# A nanobody against a Clostridioides difficile peptidase dimerization domain

The target is a peptidase dimerization domain-containing protein from Clostridioides difficile, and the sequence used may be a single domain of it. The site combines a helical face, carrying both small hydrophobic and charged side chains, with neighbouring proline-containing loop surface.

Target: MVVETFGKPAHSANPEKGVNAVYKMASVIQKIQQLVPPTHPVLGDGILVLTDIKSSPYPGASVVPDYCKATFDRRLLVGETREGVLAPIQALLDEMMKEDPELNAKVSYA

Starting nanobody: EVQLVESGGGLVQAGGSLRLSCVASGIIAGLNILAWYRQPPGNERDWVATIYRTSAHYADSVKGRFTVSRDNAKNTLYLQMNSLEPEDTATYYCWDWNNGIWGQGTLVTVSS

All structures and outcomes here are computed, so any change in binding is a prediction, not a measurement. Residues are numbered sequentially along each chain, with no antibody numbering scheme.

In the starting model, CDR2 lies along the target helix, around A87, A91, D94, E95 and K98. The nanobody's I33 and W97 rest against target L35 and P88, while its framework W47 covers target E83, G84 and A87. This design is the current lead until a variant outranks it.

## The CDR loops across the site

Y52T, in CDR2, ranks about the same as the starting design. Tyrosine lies across target A91, L92 and E95, whereas threonine reaches only A91, and neighbouring T54 loses hydrogen bonds. The ring appears dispensable, though nothing is gained and the mutation is not kept.

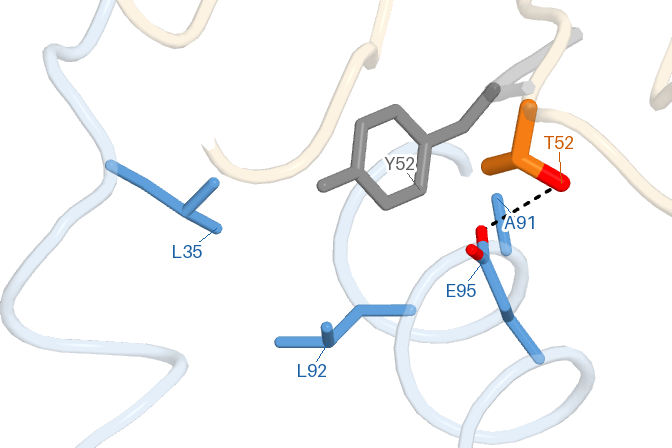
Y52T near target L35, A91, L92 and E95, with the old side chain gray, the new one orange and target residues blue. Dashes in these pictures mark polar contacts in a single prediction; the description keeps to bonds found in a majority of the models.

N98W, in CDR3, leaves predicted affinity essentially unchanged. Asparagine only grazes target L35 and V36, while tryptophan settles against both and P37. The added contact brings no evident benefit, and N98 stays.

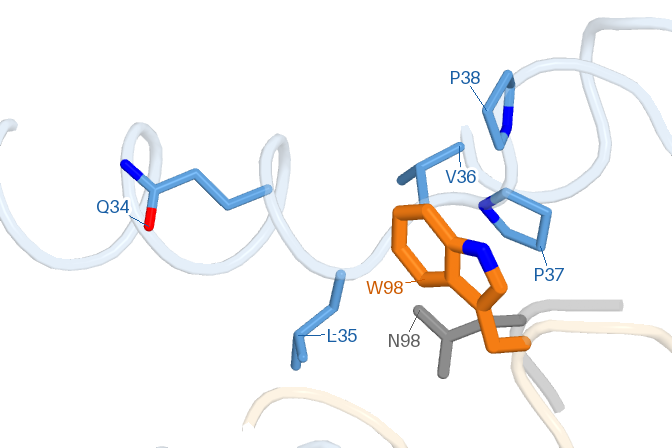
N98W beside target Q34, L35, V36, P37 and P38.

Combining I33T in CDR1 with S55E in CDR2 gives a variant that performs like the current lead in silico. T33 keeps target P88 but loses L35. E55 trades serine's hydrogen bonds for a salt bridge to target K98, close to the like-charged D94. The nanobody's R53 gains a salt bridge to target E95, while T54 loses its hydrogen bonds. Gains and losses may cancel, and neither mutation is retained.

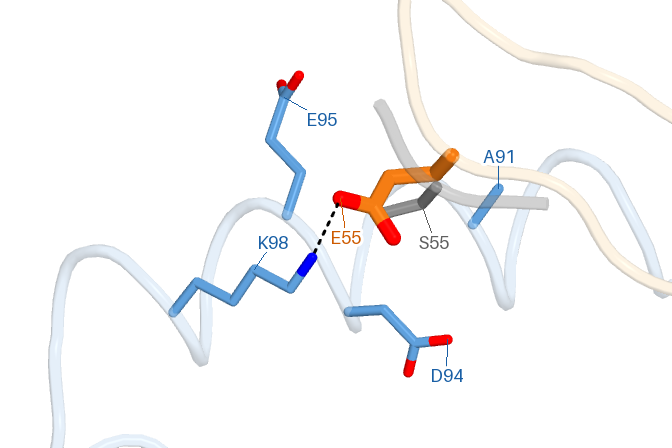
S55E among target A91, D94, E95 and K98.

Y52P is expected to reduce affinity. Like threonine, proline touches only target A91, and T54 again loses hydrogen bonds. Since threonine is tolerated, the likelier problem is proline's restricted backbone and missing amide hydrogen. Y52 remains.

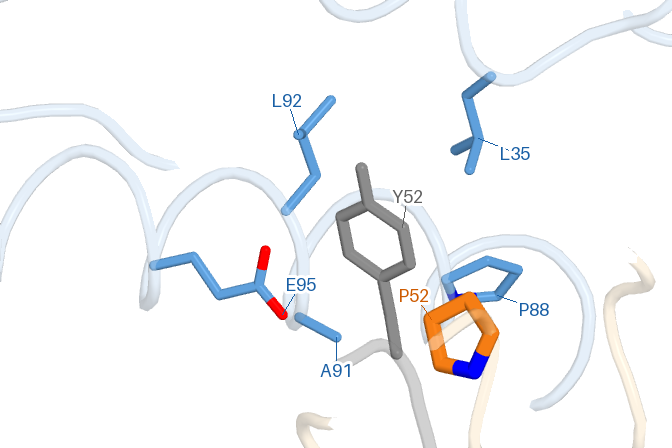
Y52P with target L35, P88, A91, L92 and E95.

The CDR2 pair T50W and S55K ranks far worse and is discarded. Originally T50 sits against target A87 and P88, and S55 hydrogen-bonds to target E95 and K98. The variant cannot be placed reliably on the target. Crowding by tryptophan or repulsion between lysines could be responsible, but the two cannot be separated.

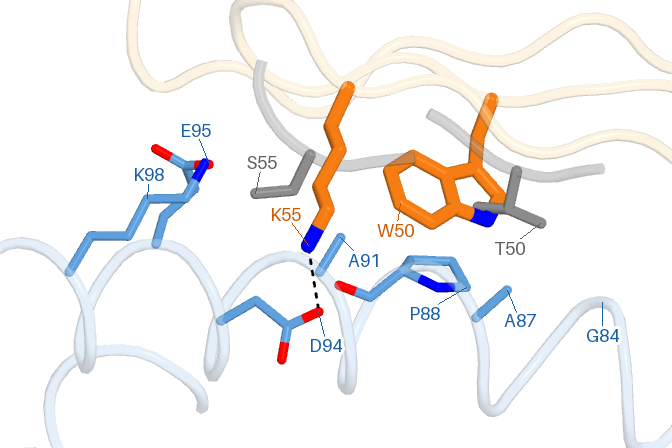
T50W and S55K with target G84, A87, P88, A91, D94, E95 and K98.

## The base of CDR3

With W95L in the nanobody, the modelled interface improves. Tryptophan merely brushes target L77 and E80, and leucine makes no consistent contact, so the contacts do not explain the gain. Tryptophan may simply be an awkward fit here. This variant becomes the current lead.

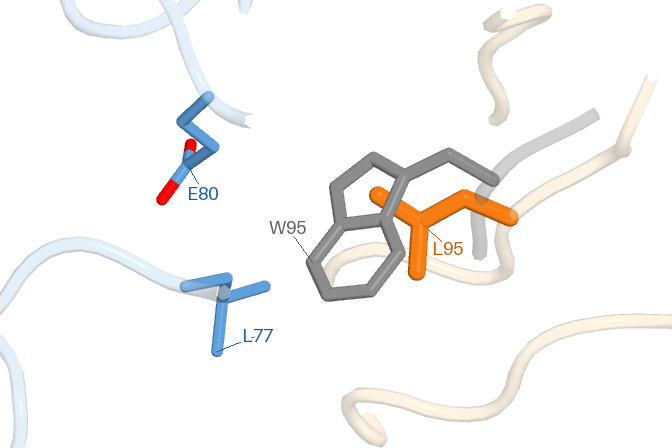
W95L near target L77 and E80.

## CDR2 along the target helix

Y52F ranks level with the current lead. Phenylalanine covers target A91, L92 and E95 just as tyrosine does, suggesting that the hydroxyl contributes little. The lead keeps tyrosine.

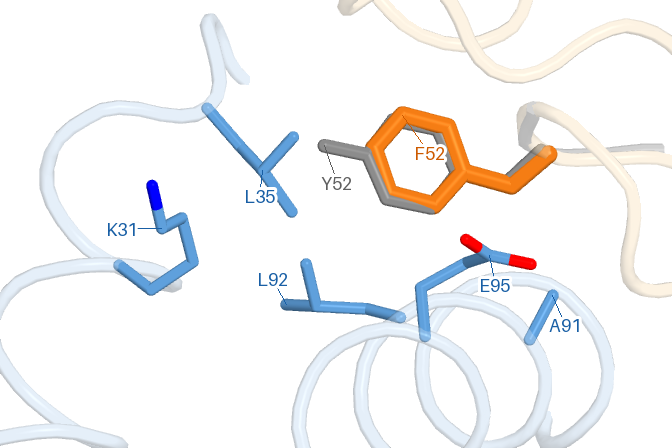
Y52F with target K31, L35, A91, L92 and E95.

The T54R variant is expected to be a weaker binder. Threonine hydrogen-bonds to target E95 and K98 and also engages E95 through a backbone hydrogen bond. Arginine hardly reaches either residue and forms no salt bridge. Its positive charge may be unwelcome near K98, and it is not kept.

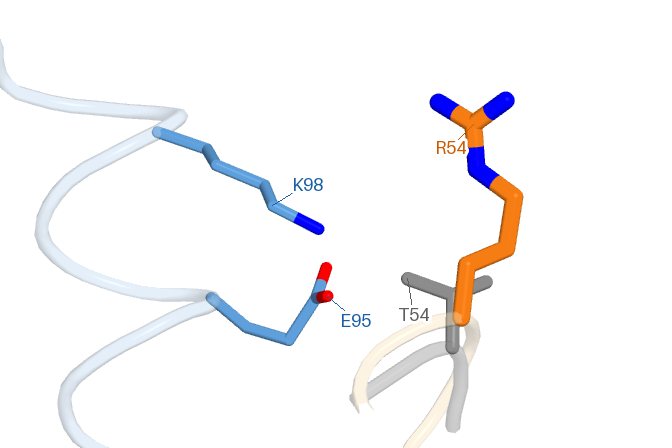
T54R beside target E95 and K98.

S55R underperforms in silico by a wide margin. Serine tucks against target A91 and hydrogen-bonds to E95 and K98. Arginine lies against D94, E95 and K98 without those bonds. Despite the nearby acids, a long cation seems poorly suited to this spot, so serine stays.

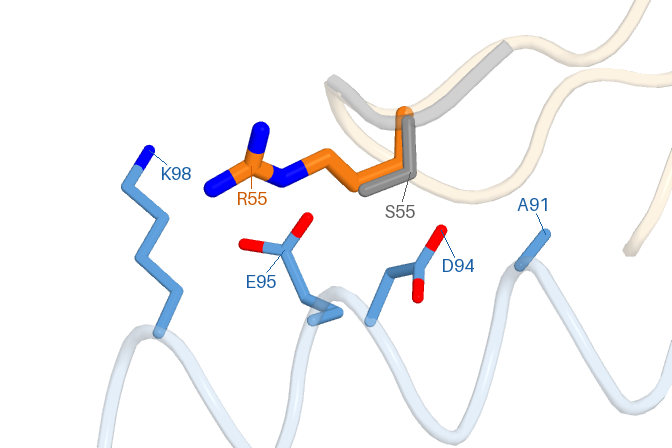
S55R among target A91, D94, E95 and K98.

With S55H, the modelled interface deteriorates sharply. Histidine keeps a hydrogen bond to target E95, but leaves A91 and loses the bond to K98. The backbone hydrogen bonds from nanobody positions 54 and 55 to E95 also disappear. Given that glutamate is tolerated alongside I33T, size alone is probably not the issue; a bulky group without a complementary charge for K98 may be. The lead is unchanged.

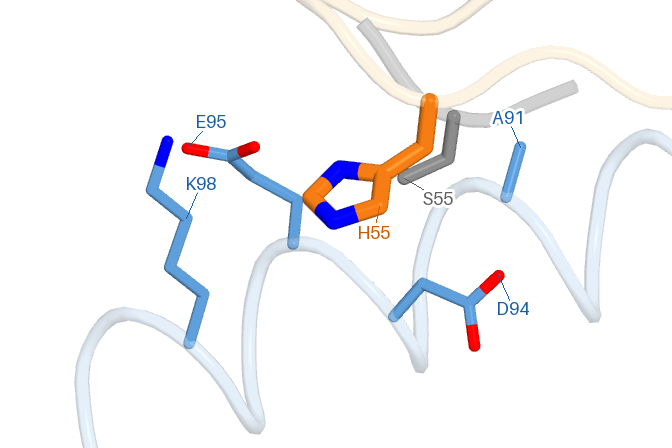
S55H among target A91, D94, E95 and K98.

Together, T54E and H57Y are expected to enhance affinity. Y57 keeps histidine's contacts with target Q90 and A91 and its hydrogen bond to D94, and now also lies against A87 and D94. E54 retains only the backbone hydrogen bond to target E95, and S55 loses its bond to K98. The pose shifts, bringing framework E44 onto target V78 and G79, and the nanobody's L95 onto P38. The larger ring plausibly covers the helix better, but neither mutation is tested alone. Both enter the current lead.

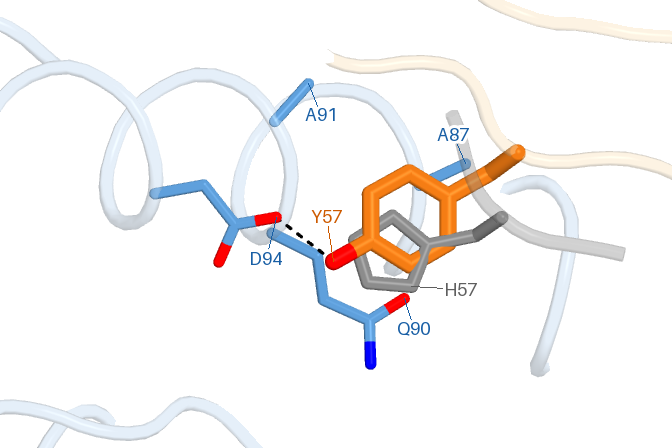
H57Y against target A87, Q90, A91 and D94.

## CDR3, the target loop and the adjoining helix

N98Y ranks no better or worse than the current lead. Like asparagine, tyrosine only skims the target around Q34 and V36. Elsewhere, framework Y37 gains a hydrogen bond to target E80, and W97 gains contacts with L35 and R74. As with tryptophan, position 98 looks peripheral, and asparagine is retained.

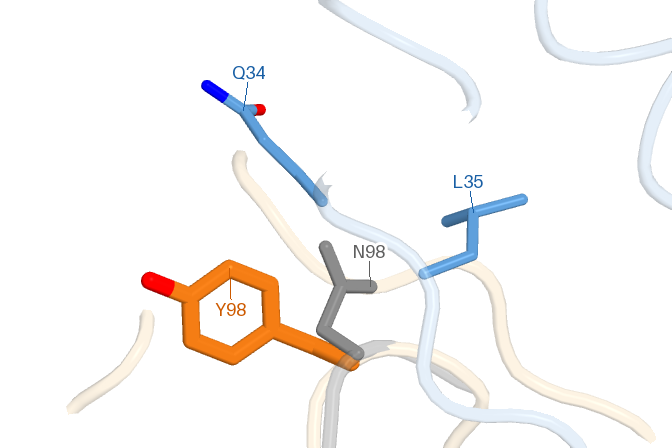
N98Y near target Q34 and L35.

Y52F with Y57L underperforms in silico. F52 preserves tyrosine's contacts. L57 still covers target A87, Q90 and A91, but cannot hydrogen-bond to D94. The pose moves, and the nanobody's E44 leaves target V78 and G79, while T50 leaves P88. Because Y52F alone is neutral in the earlier lead, Y57L is the likelier cause. Both tyrosines stay.

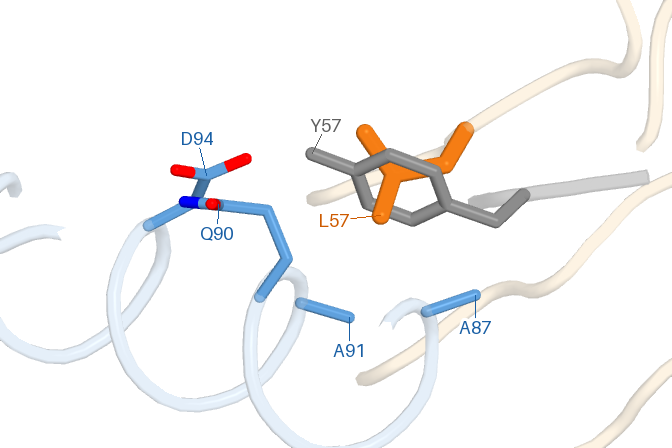
Y57L against target A87, Q90, A91 and D94.

A variant carrying Y57S and W97L is expected to be a much weaker binder. S57 gives up the ring's packing and its bond to target D94, only just reaching A87. L97 keeps the backbone pairing with target V36 and contact with P88, but uncovers P37 and P38. The nanobody's E54 and S55 also lose their backbone hydrogen bonds to target E95. Shrinking both aromatics probably loosens the helix and loop contacts at once, though their shares are unknown. Neither mutation is kept.

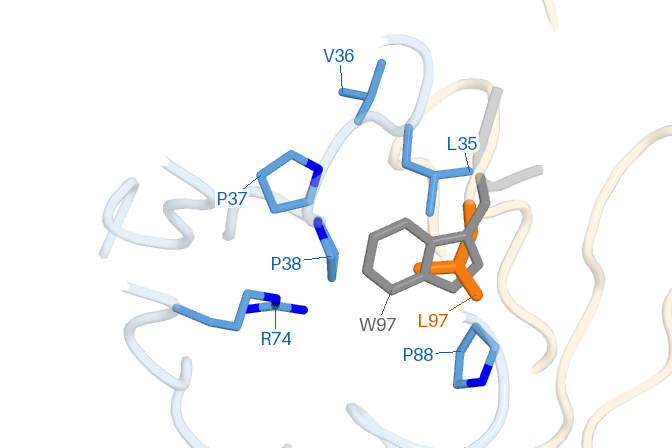
W97L with target L35, V36, P37, P38, R74 and P88.

L95Y, at the base of CDR3, outperforms the current lead in silico. Leucine now only rests on target P38. Tyrosine keeps that contact and hydrogen-bonds to the backbone of V36 and P37, while nearby W97 gains packing on L35 and V36. Framework W102 loses a hydrogen bond to target T39. A ring tipped with a hydroxyl seems well matched to a proline-containing loop with available backbone groups. This variant becomes the current lead.

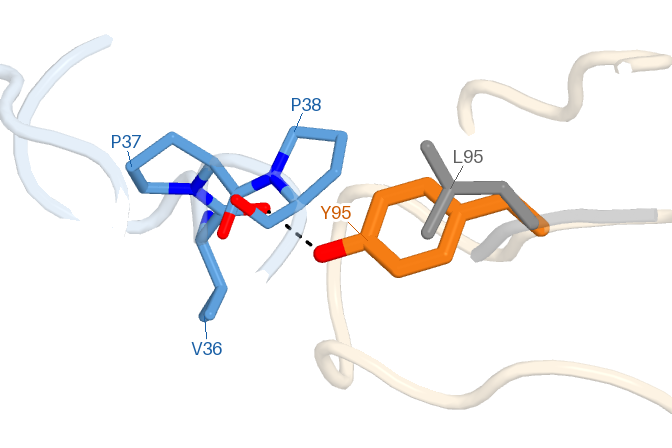
L95Y beside target V36, P37 and P38.

I33L together with Y95H ranks worse. L33 touches target L35 and P88, as isoleucine does. H95 stays on target P38 but loses the hydrogen bonds to the V36 and P37 backbone, presumably because it is too short. That is the visible loss, although a cost from I33L cannot be excluded. Neither is carried forward.

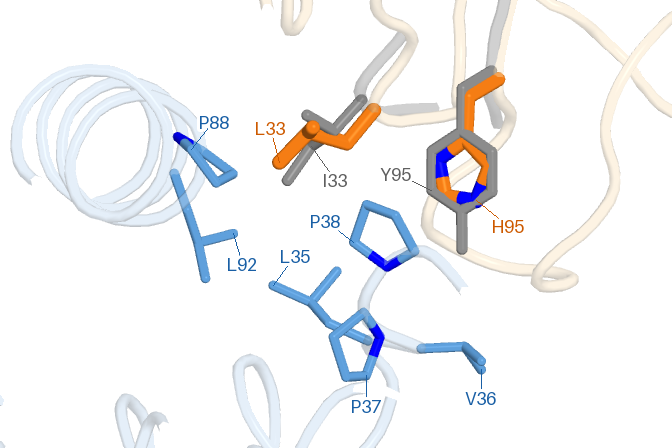
I33L and Y95H with target L35, V36, P37, P38, P88 and L92.

## The whole interface

The best design carries T54E, H57Y and W95Y, the last reached by way of leucine. It ranks far better than the starting nanobody, and its interface is predicted with confidence.

Final nanobody: EVQLVESGGGLVQAGGSLRLSCVASGIIAGLNILAWYRQPPGNERDWVATIYRESAYYADSVKGRFTVSRDNAKNTLYLQMNSLEPEDTATYYCYDWNNGIWGQGTLVTVSS

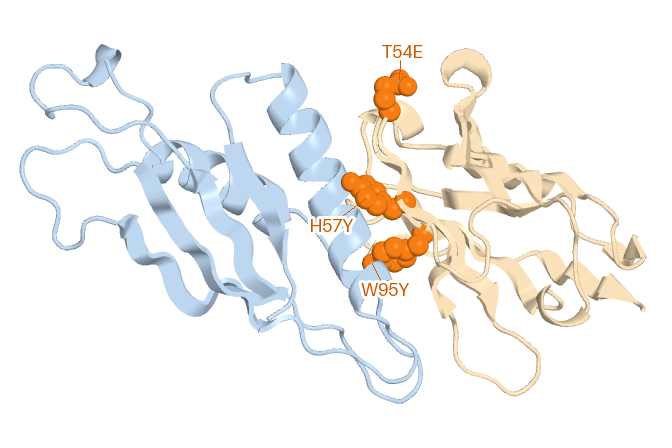
The final complex, with the target pale blue, the nanobody pale orange and the side chains that differ from the start as orange spheres.

The predictions favor a binder that holds both the helix and the loop. On the helix, they favor tyrosine at nanobody position 57, covering target A87, Q90 and A91 and hydrogen-bonding to D94. Serine at 55 and the backbone hydrogen bonds around positions 54 and 55 engage target E95. Glutamate at 54 is favored only as tested, alongside Y57.

On the loop, they favor tyrosine at nanobody position 95, reaching the backbone of target V36 and P37, and retaining W97, which spreads over target L35 to P38 and P88. The nanobody's I33, W47 and T50 complete the packing, while positions 52 and 98 tolerate several side chains.

The changes to avoid in the nanobody are proline at 52, arginine at 54, and arginine or histidine at 55. The predictions also disfavor T50W with S55K, and the combinations that shrink Y57, Y95 or W97.